# A minibinder on the surface of a HEPN domain protein

The binder covers a patch of helices and loops on a HEPN domain protein from Eubacteriales, where aromatic rings and asparagines lie among charged side chains.

Target sequence: MTYLDFAENDYKYFMHSYESGYVANNMAANAQNTAEKYLKHLIDQYDHDEQRLDLRTRTLRTHNLSQLMNYLSNEMGMEIPLRVKRDINALNNYYFNARYPGDNSFFVSKDDIEICKEGLDSCRELVLSVDKEMRTKNKEKELISENIPIVEDEEWDI

Starting binder, 66 residues: DEDEDFMEGFEDEEEGEEFFERQMARFFEKVKEQGLDLDNPEVRAQYEMLRSFYEKMREYFERKEQ

At the outset, the binder's acidic first helix faces target R58, R61 and R99. Its second helix runs past target N93, F96, F107 and D112, and its third meets F96, Y100 and F106. All structures and binding effects here come from computation, not measurement. Each round mutates the reference, meaning the best design so far.

## Round 1: Q23R and F53I

With Q23R in helix 2 and F53I in helix 3, predicted binding deteriorates relative to the reference. Binder Q23 hydrogen-bonds to target N93 and packs against N93 and F96, whereas arginine only grazes N93 and N97. I53 keeps contact with target F96 and adds Y100, but binder M49 and L50 lose F96. The missing hydrogen bond may matter, though the two mutations cannot be judged separately. Neither is kept.

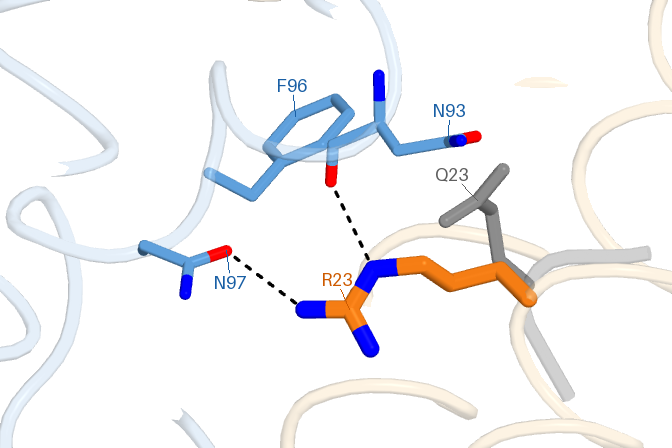
Q23R beside target N93, F96 and N97, with the old side chain gray, the new one orange and target residues blue. Only one of the repeated predictions is pictured each time, with dashes for its possible hydrogen bonds; a bond that most other predictions lack is treated as absent in the text.

## Round 2: D3F

As long as D3F is included, the binder is expected to fall far short of the reference. In helix 1, D3 hydrogen-bonds to target Y95 and forms a salt bridge with R99. A phenyl ring offers neither charge nor a polar group, which probably explains the loss, although the variant cannot be placed reliably on the target. D3 stays.

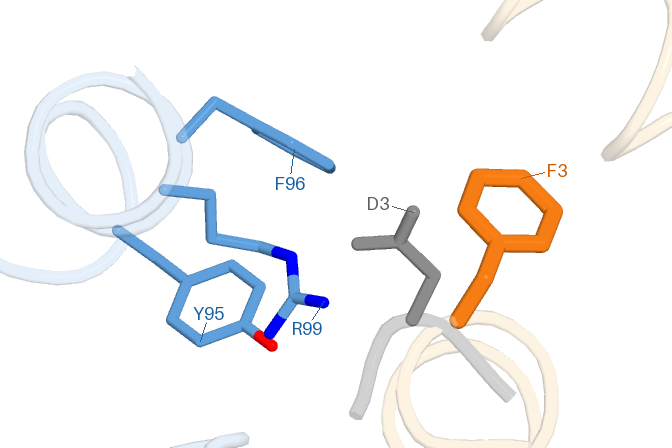
D3F with target Y95, F96 and R99.

## Round 3: Q46K

Computationally, the binder carrying Q46K binds less well than the reference. Q46, in helix 3, rests against target Y100 and F106. Lysine leaves Y100, contacts F106 and F107, and hydrogen-bonds to the target backbone at D103, while binder Q23 and R26 stop packing against target N93. A charge may sit poorly among these rings, and the mutation is dropped.

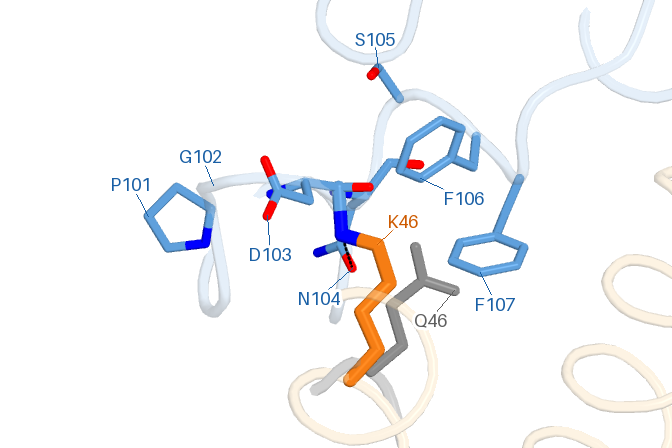
Q46K beside the target segment from P101 to F107.

## Round 4: E2N and R26V

With E2N and R26V, predicted binding remains essentially unchanged. In helix 1, N2 gives up the salt bridge to target R99 but gains a hydrogen bond to H63. In helix 2, V26 loses the arginine's contacts with target N93 and D112. Gains elsewhere, including a hydrogen bond from binder Q34 to the backbone of target F106, may compensate. The reference stands.

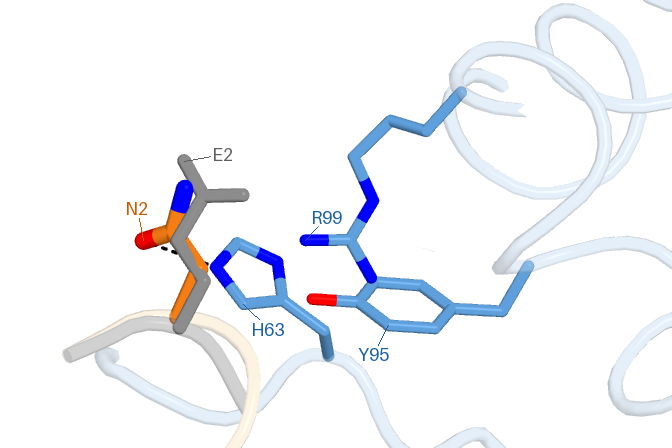
E2N with target H63, Y95 and R99.

## Round 5: F27A and K30M

As long as it carries F27A and K30M, both in helix 2, the binder is predicted to underperform the reference by a wide margin. No dependable pose emerges. Methionine cannot reproduce the salt bridge from K30 to target D112, and F27, though without a lasting target contact here, may support the binder's fold. Either loss could be responsible, and both mutations are discarded.

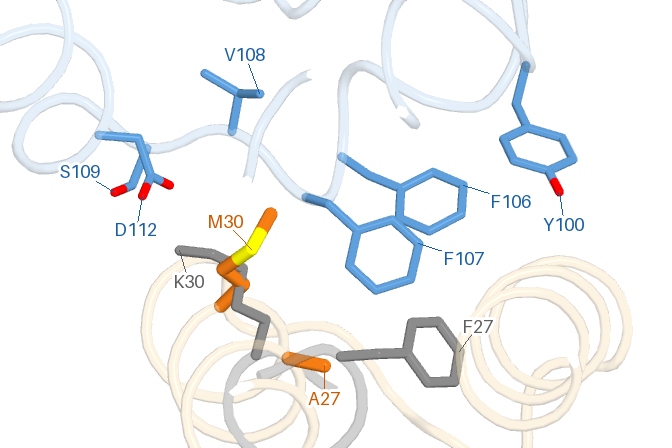
K30M and F27A near target Y100, F106, F107 and D112.

## Round 6: E2V

In the calculations, the E2V binder compares unfavorably with the reference. Valine lies against target H63 and Y95, but the salt bridge to R99 and the backbone hydrogen bond to Y95 disappear. Asparagine in round 4 also lacks the bridge yet still forms hydrogen bonds, suggesting that polar bonding matters more here than charge itself. E2 is retained.

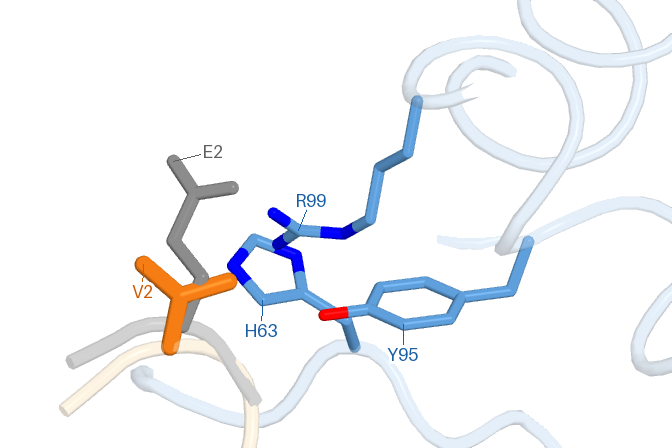
E2V with target H63, Y95 and R99.

## Round 7: Q46M

With Q46M, predicted binding improves on the reference. This helix 3 position keeps its contact with target Y100 and exchanges F106 for F107. A flexible, nonpolar side chain plausibly suits these aromatic neighbors better than the amide of glutamine or the charge of lysine. The variant becomes the reference.

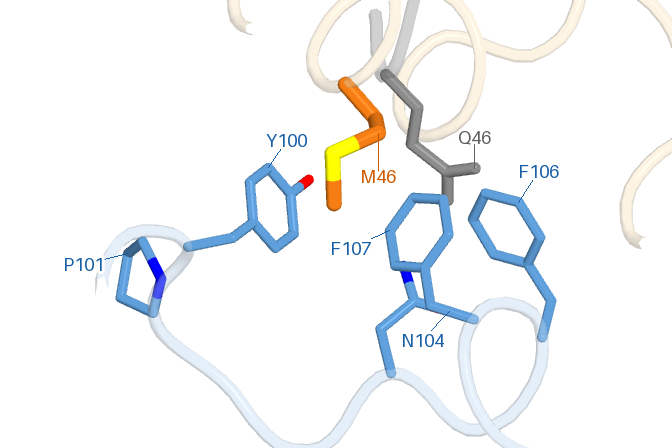
Q46M among target Y100, F106 and F107.

## Round 8: F10H and F27L

As long as F10H and F27L are present, the binder is expected to trail far behind the reference. In the reference, loop residue F10 only brushes target N64, while F27 now lies against target F107. The variant's placement is uncertain. Losing either phenyl ring could disturb the fold or the interface, and the pair is set aside.

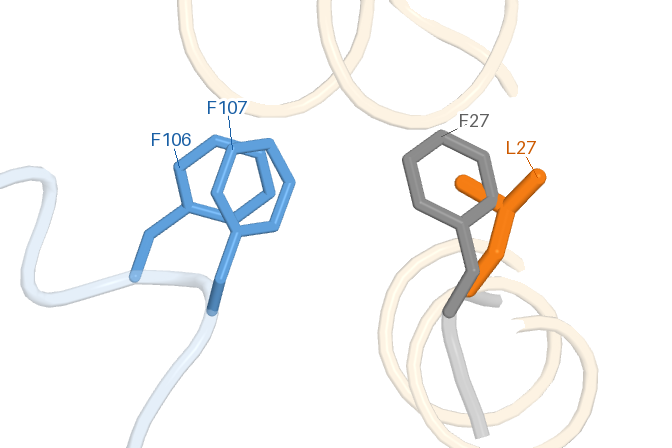
F27L near target F106 and F107, with the variant laid onto the earlier design's pose.

## Round 9: F19W and E29A

Computationally, the binder carrying F19W and E29A in helix 2 binds more favorably than the reference. W19 keeps target F96 but leaves N92, and position 29 has no persistent target contact before or after. Among other shifts, binder D3 gains a hydrogen bond to target Y100 as M46 loses contact with that ring. The larger indole may reseat the interface, or alanine may steady the helix. Both mutations enter the reference, their contributions unresolved.

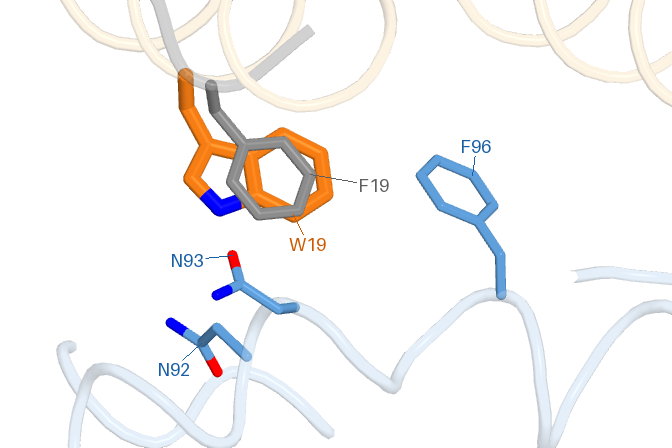
F19W with target N92, N93 and F96.

## Round 10: R22I

With R22I, modelled binding stays about level with the reference. R22, in helix 2, has no regular partner on the target, and isoleucine merely skims target N93. Although binder W19 gains contact with target Y95, position 22 appears peripheral. The mutation is not adopted.

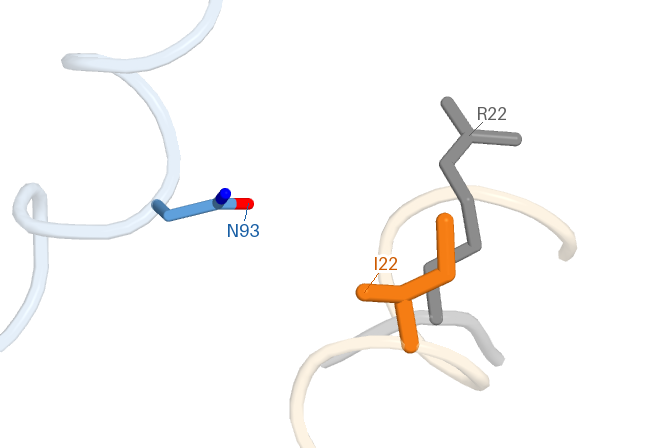
R22I near target N93.

## Round 11: D5R

As long as D5R is included, the binder is predicted to underperform the reference. This helix 1 position keeps its backbone hydrogen bond to target T62, but its salt bridge with R61 gives way to simple packing. Bringing two positive side chains together is the likely cost, and D5 remains.

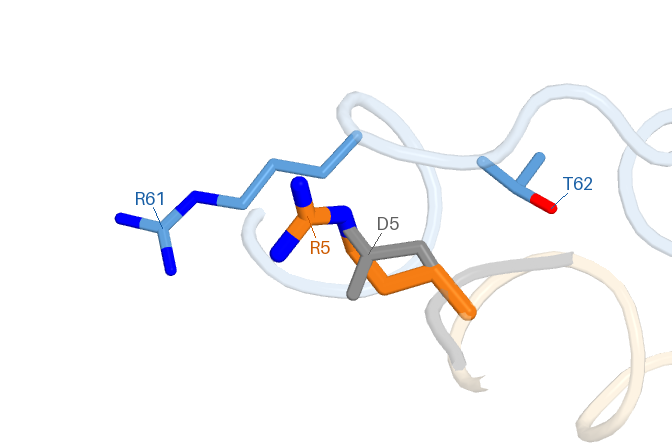
D5R with target R61 and T62.

## Round 12: L50M

By computation, the L50M binder compares favorably with the reference. Both side chains reach from helix 3 to target F96. With methionine, binder F20 also meets that ring, W19 meets target Y95, and Q34 meets target F106, although some contacts lapse, including the bond from D3 to target Y100. An unbranched chain may let its neighbors settle more closely around F96. L50M joins the reference.

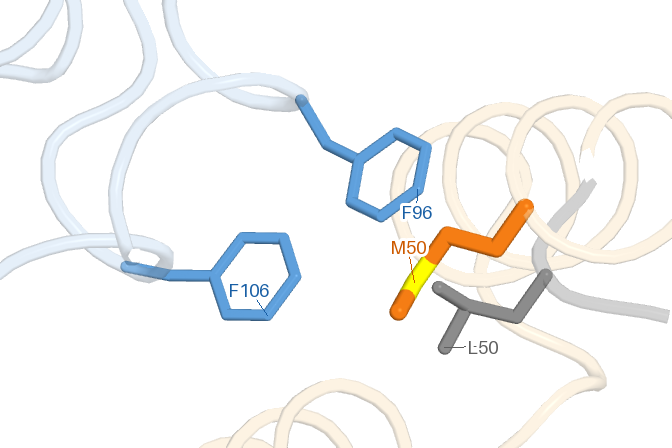
L50M with target F96 and F106.

## Round 13: Q23P

With Q23P, predicted binding deteriorates sharply, and no trustworthy pose is found. Proline cannot supply the glutamine's hydrogen bond to target N93, and its lack of a backbone NH probably disrupts helix 2 as well. Q23 is kept.

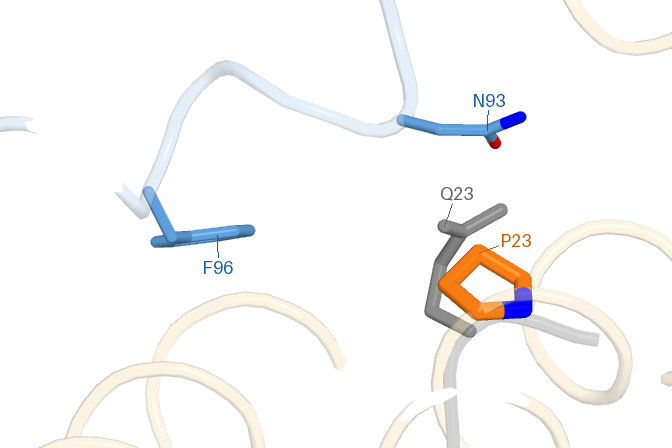
Q23P with target N93 and F96.

## Round 14: M7I

As long as it includes M7I, the binder is expected to bind less well than the reference. Neither side chain at this helix 1 position holds a target contact. Elsewhere, binder E8 loses its salt bridge to target R58 and W19 leaves target Y95, while binder E42 and A45 reach target Y100. The effect seems indirect, and the contacts do not clearly explain it. M7 stays.

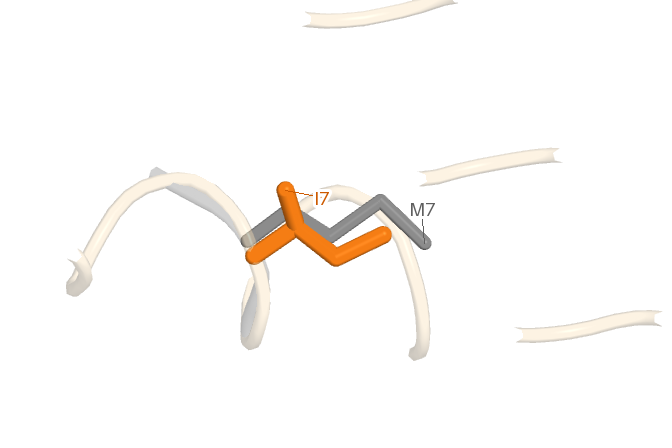
M7I, with no target residue close enough to be drawn.

## Round 15: W19N and M46L

Computationally, the binder carrying W19N and M46L binds far less favorably than the reference. In the reference, W19 covers target Y95 and F96, and M46 touches target F96, Y100 and F107. The variant has no reliable pose. A small amide probably cannot replace the indole, and branched leucine may fit differently from methionine, but neither is tested alone. Both are dropped.

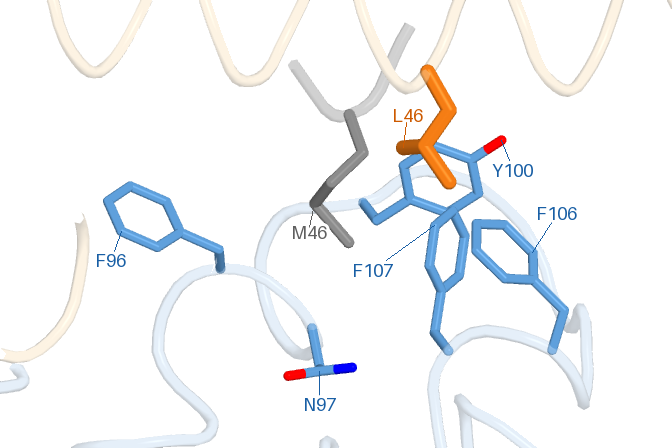
M46L near target F96, Y100, F106 and F107, with the variant laid onto the earlier design's pose.

## Round 16: K30R and F53I

With K30R and F53I, predicted binding falls far below that of the reference. R30 hydrogen-bonds to the target backbone at S105, F106 and V108 but loses the salt bridge to D112. I53 keeps target F96 and loses Y95. Either loss may contribute, and the pair is not kept. Conserving a charge, as K30R does, need not conserve its partner.

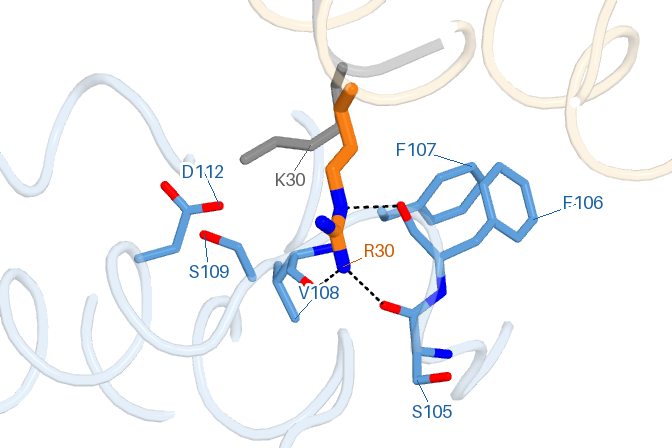
K30R with target S105 through S109 and D112.

## The final design

The best design is the reference from round 12. It carries F19W, E29A, Q46M and L50M, has a confidently modelled interface, and is predicted to bind far better than the starting binder.

Final sequence: DEDEDFMEGFEDEEEGEEWFERQMARFFAKVKEQGLDLDNPEVRAMYEMMRSFYEKMREYFERKEQ

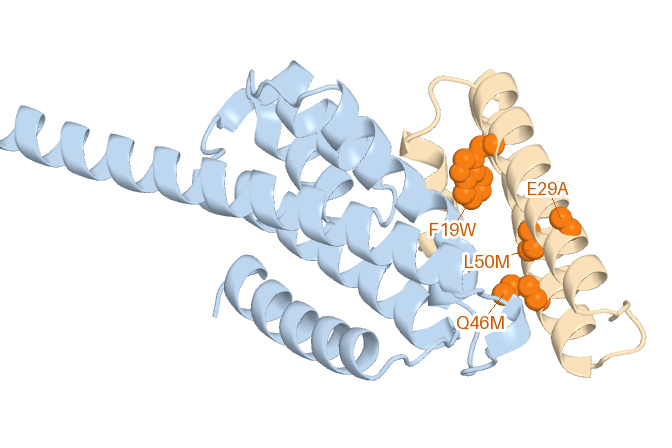
The final complex, with the target pale blue, the binder pale orange and side chains that differ from the start as orange spheres.

## What this target wants from a binder

The predictions favor large nonpolar side chains over target Y95, F96, Y100 and F107. Methionines at binder positions 46 and 50 have the clearest support, since each helps as a single mutation. Aromatic residues at 19, 27 and 53 also appear useful, although that evidence comes only from paired mutations.

Around this center, the models favor matched polar partners: binder D3 for target Y95, acidic D5 and E8 for target R61 and R58, and a hydrogen-bonding residue at position 2 for target H63. In helix 2, they favor Q23 against target N93 and probably K30 against target D112, while position 22 tolerates isoleucine.

The predictions disfavor hydrophobic replacements at binder positions 2 and 3, positive charge at 5 or 46, and proline at 23. Even a mild exchange away from the contact surface, such as M7I, can weaken computed binding.